Our target is the mitochondrial Cx9C motif-containing protein 4 from yeast.

Target sequence: MSDEINETCKPQACAIQNCLMKNGYNESKCSYYIDELYKCCKKFYESNGSSASSVCCPKFNLLQLKLKQRELGQIDANLIDTKHG

Starting nanobody, numbered sequentially along the chain: QVQLVESGGGSVQAGGSLRLSCAASGSISDFQAMGWFRQAPGKEREGVAALDVDDGSTYYANSVKGRFTVSLDNAKNTVYLQMNSLKPEDTALYYCAASDMKFLLRGPRFFVLYWGQGTQVTVSA

The predicted pose of the binder on its target:
Amino acid sequence: MSDEINETCKPQACAIQNCLMKNGYNESKCSYYIDELYKCCKKFYESNGSSASSVCCPKFNLLQLKLKQRELGQIDANLIDTKHG
Amino acid sequence: QVQLVESGGGSVQAGGSLRLSCAASGSISDFQAMGWFRQAPGKEREGVAALDVDDGSTYYANSVKGRFTVSLDNAKNTVYLQMNSLKPEDTALYYCAASDMKFLLRGPRFFVLYWGQGTQVTVSA
């Protein structure tokens, strides 16, 4: 049961890799897919709490920074932890 | 605005050593995985060495184990690849690589978000 690796958002991470391969590994040409991954990870933490993890997502605090920097919204950590707590 | 700049490549005879450096323009604390990949002409880019930034664990391709060492200097925002006992088969363009996540960090491979432009290593027989 609890020995599964959490790979939530794996399709979005794979899409970034495919884009990089097609564009000479230039991440600035793949910004759309990077944003899509961060949005997926945002939903992952909103659904599972700030202590959850997926190998396909940045740690919660780093994701918060990336969401702010890219203007993709913010996660209310107090609200999501209350829902799961 | 993350920039990764490699240096230290060059030509060397078999059995020789080189040390590659990769300077990051941001803070190393913004990454969860860093490492080195290489690409020989006509081949796919392959993982060489990876470092888990959180716990310091290192991983290597079987073909370089015991010869290559990846390390990190947080104070200089720099990742190194020490390459000893070089062989002609190590000839490739070597890329510094980094990510803000540990997606598929297994062995010397990980999901790479940021790539350097590469530094050439050529090993003569």

Every structure and every shift in binding here comes from prediction, not from measurement.

The first mutant makes two CDR3 changes to our starting template, D100L and L113R, and it is a poorer predicted binder. In the template, D100 hydrogen-bonds to the target's Y38 and rests against its P58, while L113 lies on the target's I34. Leucine cannot make that hydrogen bond, and arginine brings a charge to a nonpolar contact. Either could be responsible, and the mutant has no reliable pose to consult.

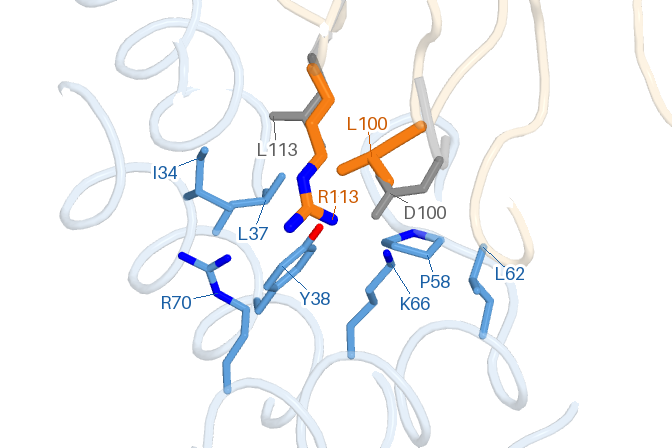
D100L and L113R laid onto the template's pose near target I34, Y38 and P58, with old side chains gray, new ones orange and target residues blue. Dashes in these pictures mark polar contacts in a single prediction; the description keeps to bonds found in a majority of the models.

With D54N and L113I, predicted binding is about the same, so the template stays. D54 in CDR2 forms a salt bridge with the target's K59, which neutral asparagine cannot do, while isoleucine keeps position 113 hydrophobic. The new pose is uncertain, but the result hints that the salt bridge is dispensable.

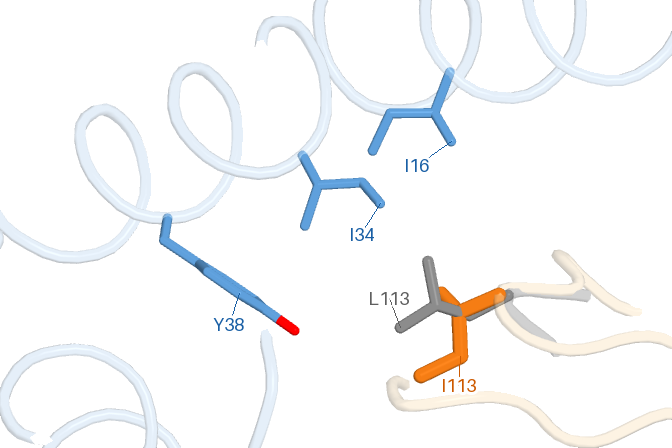
L113I laid onto the template's pose, beside target I16, I34 and Y38.

Combining Q32T with F111W gives a poorer predicted binder. Q32 in CDR1 hydrogen-bonds to the backbone of the target's K59, and F111 in CDR3 leans on I16 and Q17 in a target helix. Threonine may be too short to reach, or tryptophan too large to fit. Without a dependable pose, we cannot separate the two.

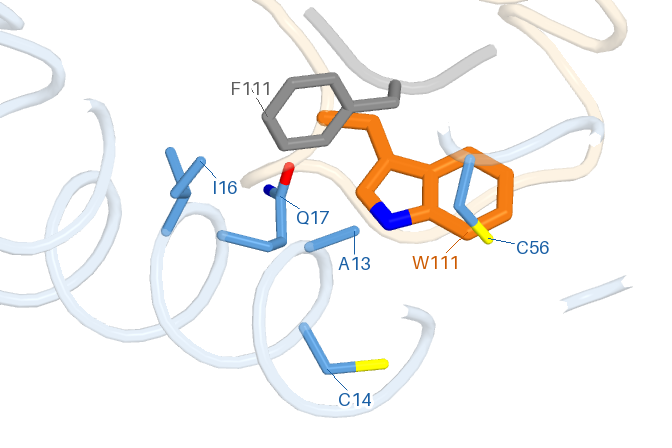
F111W overlaid on the template's pose, near target A13, I16 and Q17.

Next come M101F and R106D, both in CDR3, and this mutant is also a poorer predicted binder. M101 nestles among the target's L37, C56 and P58, whereas R106 has no lasting contact. A rigid ring may fit there less well than flexible methionine, though the placement is unclear and the charge reversal could matter too.

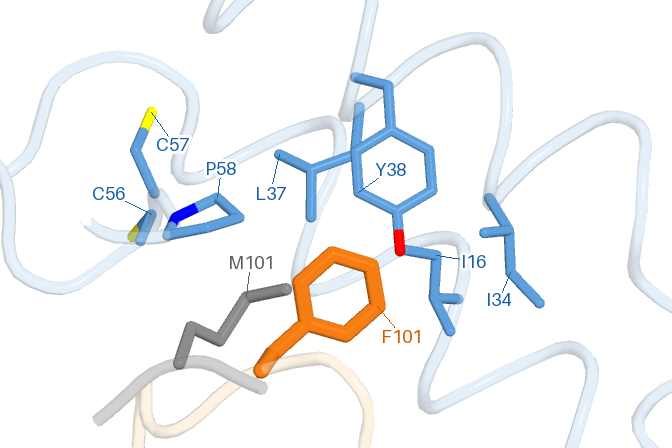
M101F among target L37, Y38, C56 and P58.

F111K on its own makes neither a better nor a poorer predicted binder. Where phenylalanine lies against the target's I16 and Q17, lysine touches its C56. The binder's M101 picks up target C57, but Q32 loses its hydrogen bond, and the binder's F103 lets go of target A13 and V55. An aromatic ring at 111 seems optional, and we keep the template.

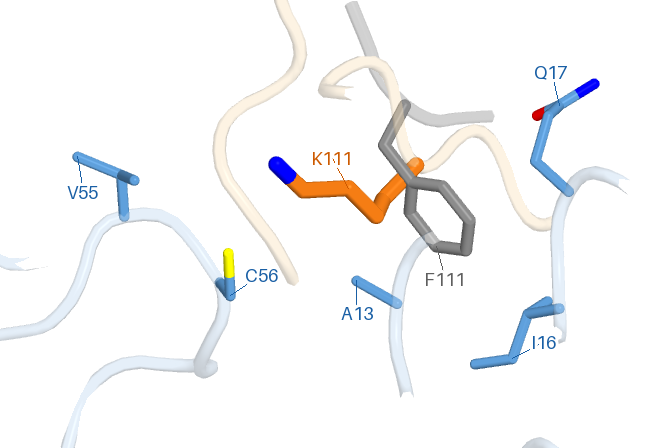
F111K with target I16, Q17 and C56.

The single change L104Y leaves predicted binding essentially level. L104 sits in CDR3 with no consistent hold on the target, and the tyrosine mutant cannot be placed with confidence, so nothing suggests that the larger side chain finds a useful partner.

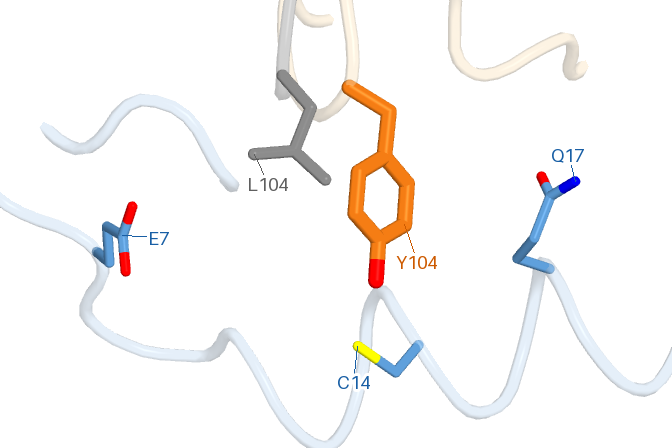
L104Y with target E7, C14 and Q17.

Pairing V53T with M101T yields a comparable predicted binder. V53 in CDR2 makes no stable contact, while M101 occupies the nonpolar patch around the target's L37 and P58. Threonine is shorter and more polar, so methionine itself may not be required, although the pose is unresolved.

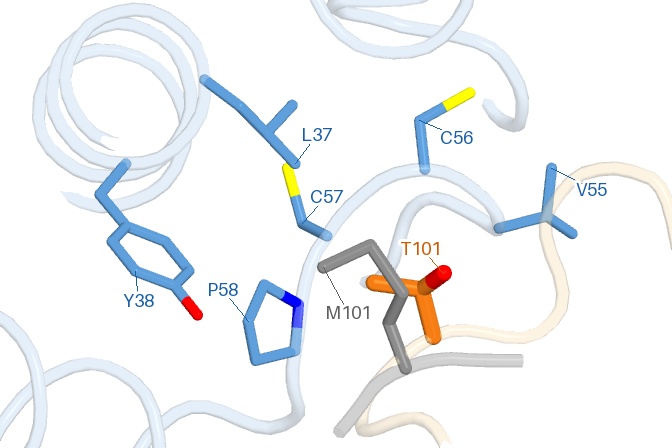
M101T beside target L37, C56 and P58.

Now take L113D alone, which is a poorer predicted binder. The leucine that touches the target's I34 becomes a carboxylate, and this time no second change shares the blame. There is no trustworthy pose, but a likely reason is the cost of stripping water from a charge beside a hydrophobic side chain.

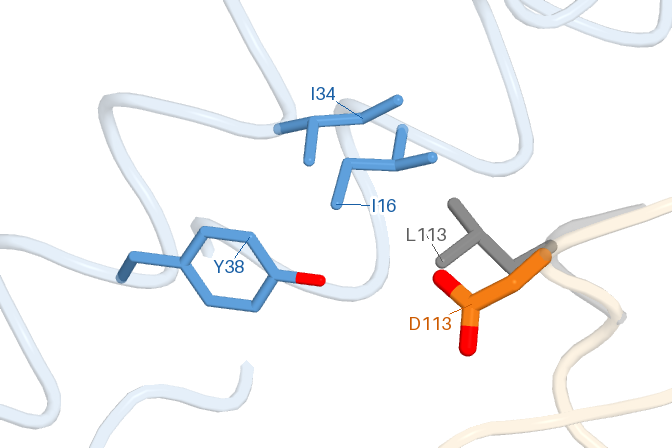
L113D laid onto the template's pose, near target I16, I34 and Y38.

The mutant carrying F103L and F111Y is about as good a predicted binder as the template. F103 in CDR3 spans the target's K10, A13, C14, V55 and C56, and shares a backbone hydrogen bond with that V55. Leucine stays hydrophobic and tyrosine keeps a ring at 111, which may explain the tolerance, though their contacts are uncertain.

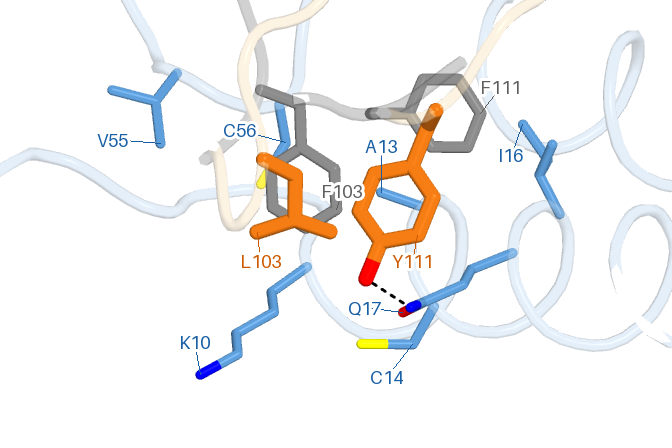
F103L and F111Y with target K10, C14, I16, Q17 and V55.

F111L together with Y114T again makes no real difference to predicted binding. Two CDR3 rings go, one from the target's I16 and Q17, the other from its E27. We cannot say where the smaller replacements settle, but neither ring looks essential in this template.

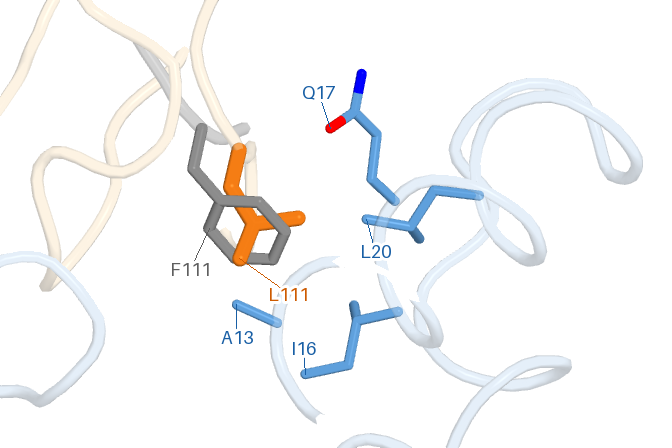
F111L near target I16, Q17 and L20.

With D100N, we have an equivalent predicted binder. Asparagine drops the charge but keeps roughly the shape of aspartate, and could still hydrogen-bond to the target's Y38. The pose is too doubtful to confirm that, but the negative charge appears unnecessary.

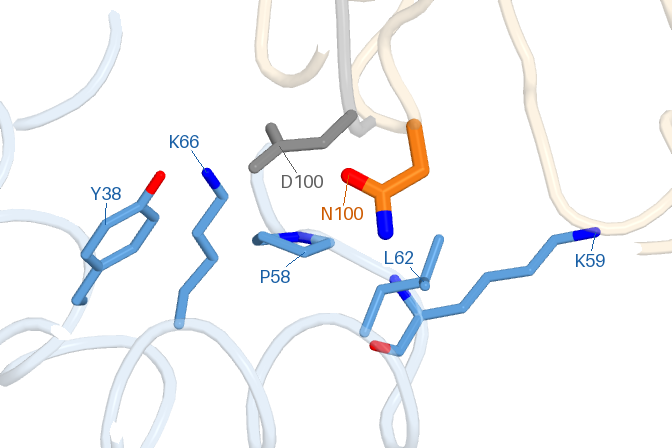
D100N beside target Y38, P58 and L62.

Two neighbouring CDR3 changes, V112Y and L113V, produce a poorer predicted binder, so the starting design remains our template. V112 only grazes the target's L20, and L113 meets its I34. One side chain grows while the other shrinks, and with no settled pose, the contacts do not explain the loss.

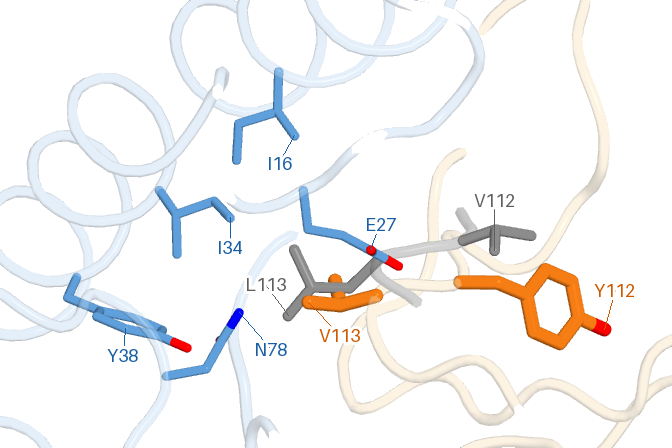
V112Y and L113V with target I16, E27, I34 and Y38.

The next mutant combines M101I and L104G, and it is a far better predicted binder. Methionine touches the target's L37, C56 and P58, whereas isoleucine lies along C56, C57 and P58 of the target loop. Glycine at 104, like the leucine before it, has no persistent contact. Elsewhere, the binder's K102 gains a backbone-to-backbone hydrogen bond with target V55, and Q32 moves its hydrogen bond from the backbone of target K59 to that of C57.

Perhaps branched isoleucine steadies CDR3 against this loop, or glycine lets the chain bend to meet it. Neither change can take the credit alone, and both go into the new template.

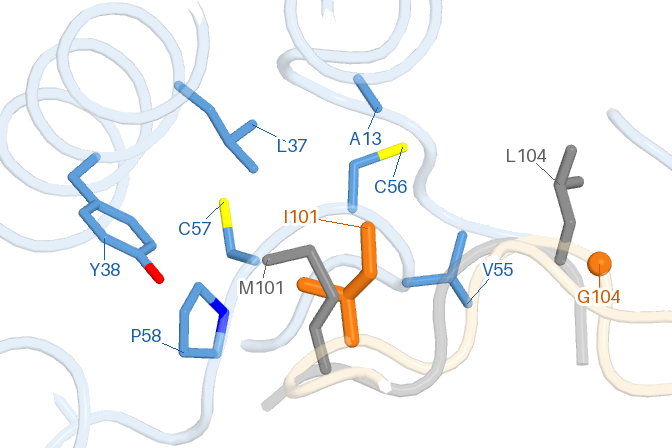
M101I and L104G with target L37, V55, C56, C57 and P58.

On this template, D54W is a poorer predicted binder. The salt bridge to the target's K59 disappears, and tryptophan finds no steady contact in return. Since the earlier mutant containing D54N holds level, the lost charge may not be the whole story, and a bulky ring with no partner may carry its own cost.

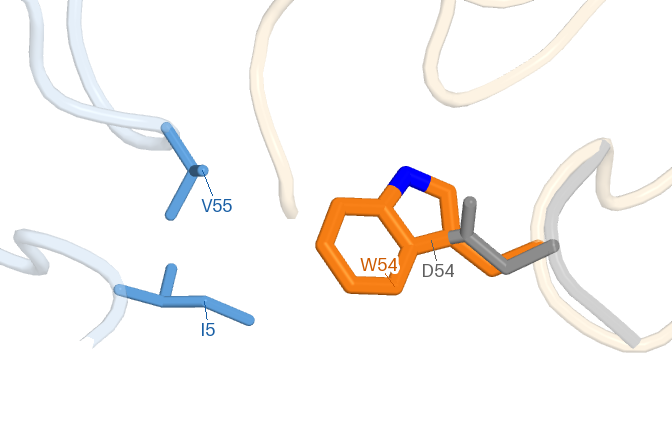
D54W near target I5 and V55, with the old binder laid onto the new pose.

Making I101M along with R106F results in a poorer predicted binder. The restored methionine touches the target's L37 and C56 but gives up C57 and P58, and position 106 still has no regular partner. The binder's R109 gains target Q17, while its D30 loses target L62. This fits a preference for isoleucine at 101, though R106F clouds the comparison.

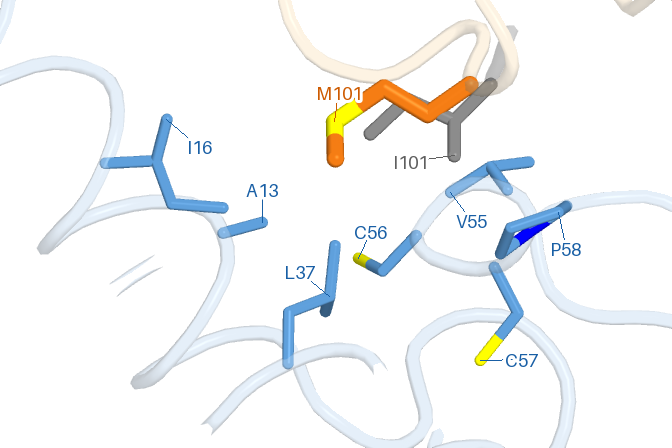
I101M among target L37, C56, C57 and P58.

F103W with Y114L is likewise a poorer predicted binder. Tryptophan keeps the contacts of phenylalanine, including the backbone hydrogen bond to the target's V55, and adds target A13. Leucine at 114 loses the contact with target E27. That loss or the extra bulk at 103 could be the cause, and neither change is kept.

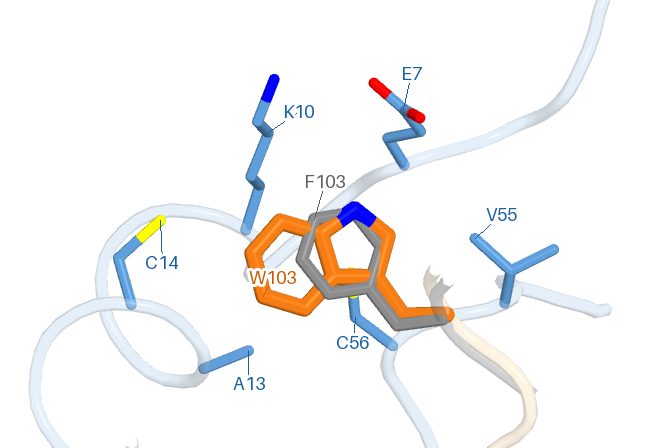
F103W against target K10, A13, C14, V55 and C56.

Then we have F103Y and L113A, which give a better predicted binder and become part of the template. Tyrosine keeps the target's K10, C14 and C56 and adds A13 and Q17 on its helix, but leaves V55 and the backbone hydrogen bond there. Alanine at 113 gives up target I34, and its backbone instead hydrogen-bonds to target K66.

The effects spread. The binder's F31, D100 and R109 gain packing against target L62, Y38 and Y25 respectively, while Q32 loses its hold on target C57 and K59, and D54 loses its salt bridge. This looks like a resettling of the interface, which we cannot assign to either change alone.

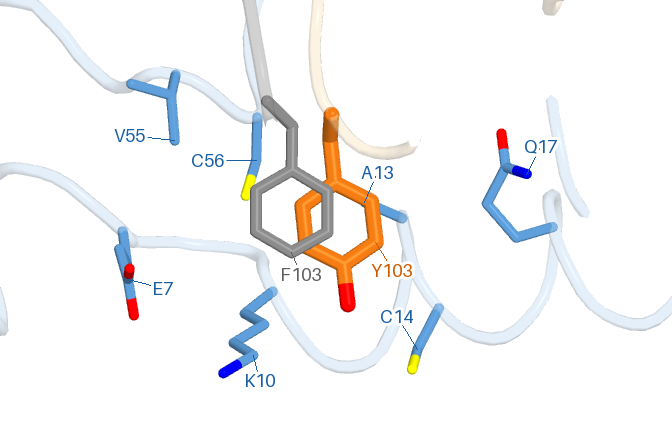
F103Y with target K10, A13, C14, Q17 and C56.

Introducing D30V and Y103R makes a far poorer predicted binder. In CDR1, valine touches the target's L62 just as aspartate does, although the neighbouring F31 loses that contact. Arginine at 103 retains target K10 and A13, sheds C14, Q17 and C56, and puts its positive charge close to that lysine. Repulsion and lost packing are a plausible explanation, with a possible contribution from D30V.

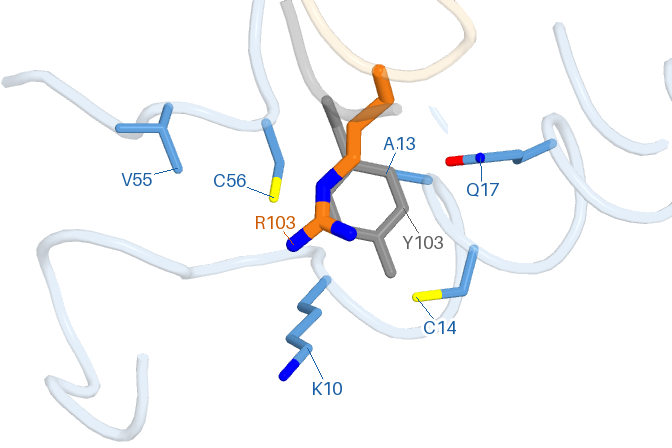
Y103R near target K10, A13, C14 and Q17.

On the same template, Y114W is a better predicted binder, and we keep it. By now the tyrosine rests on the target's K66, and tryptophan covers both K66 and L62 on that helix. The binder's D100 also reaches target L62, and Q32 regains its hydrogen bond to the backbone of target C57, though I101 slips off target C56. The gain belongs to this one change, probably because the broader ring covers more nonpolar surface.

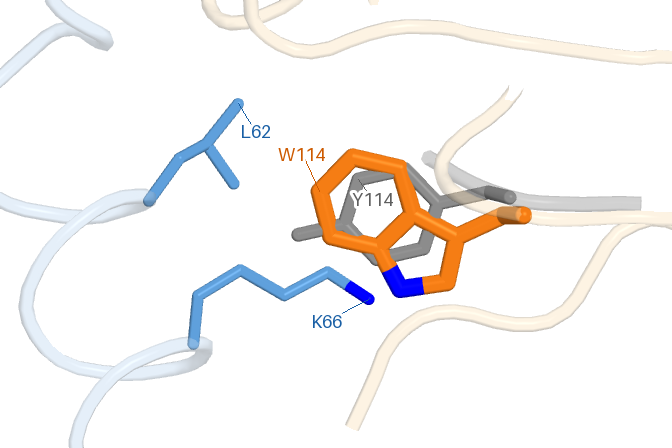
Y114W beside target L62 and K66.

That mutant is the best design overall. It carries M101I, F103Y, L104G, L113A and Y114W, has a confidently modelled interface, and is a far better predicted binder than the starting nanobody.

Final sequence: QVQLVESGGGSVQAGGSLRLSCAASGSISDFQAMGWFRQAPGKEREGVAALDVDDGSTYYANSVKGRFTVSLDNAKNTVYLQMNSLKPEDTALYYCAASDIKYGLRGPRFFVAWWGQGTQVTVSA

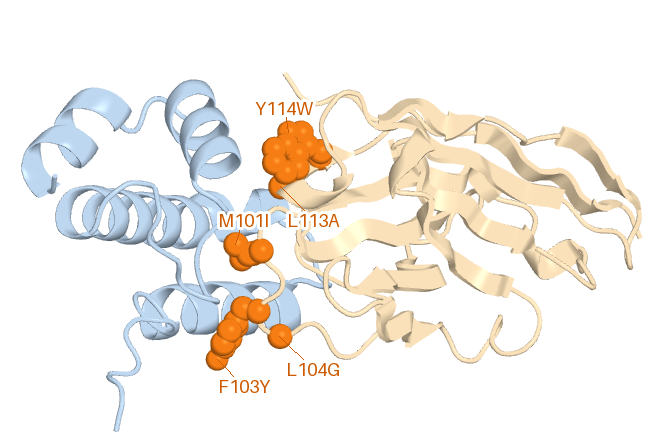
The whole final complex, with the target pale blue, the binder pale orange and side chains that differ from the start as orange spheres.

So what does this target want from a binder? The predictions favor an interface carried mainly by CDR3. They favor isoleucine at 101 against the target's L37, C57 and P58, and tyrosine at 103 across the target helix from K10 to Q17. These arrive with small residues, glycine at 104 and alanine at 113 respectively, so each pair is best kept together. The clearest single preference is tryptophan at 114, over the target's L62 and K66. At 100, a small polar side chain that can hydrogen-bond to target Y38 appears suitable.

Around that core, CDR1 rests D30 and F31 on the target's L62, and Q32 reaches the backbone of target C57. The binder's F111 ends up against target L20, E27 and I34, although that position tolerates several side chains in the starting design.

The predictions argue against aspartate at 113 and tryptophan at 54. With less certainty, because the changes come in pairs, they also discourage leucine at 100, a ring at 101, arginine at 113 and especially a positive charge at 103, next to the target's K10.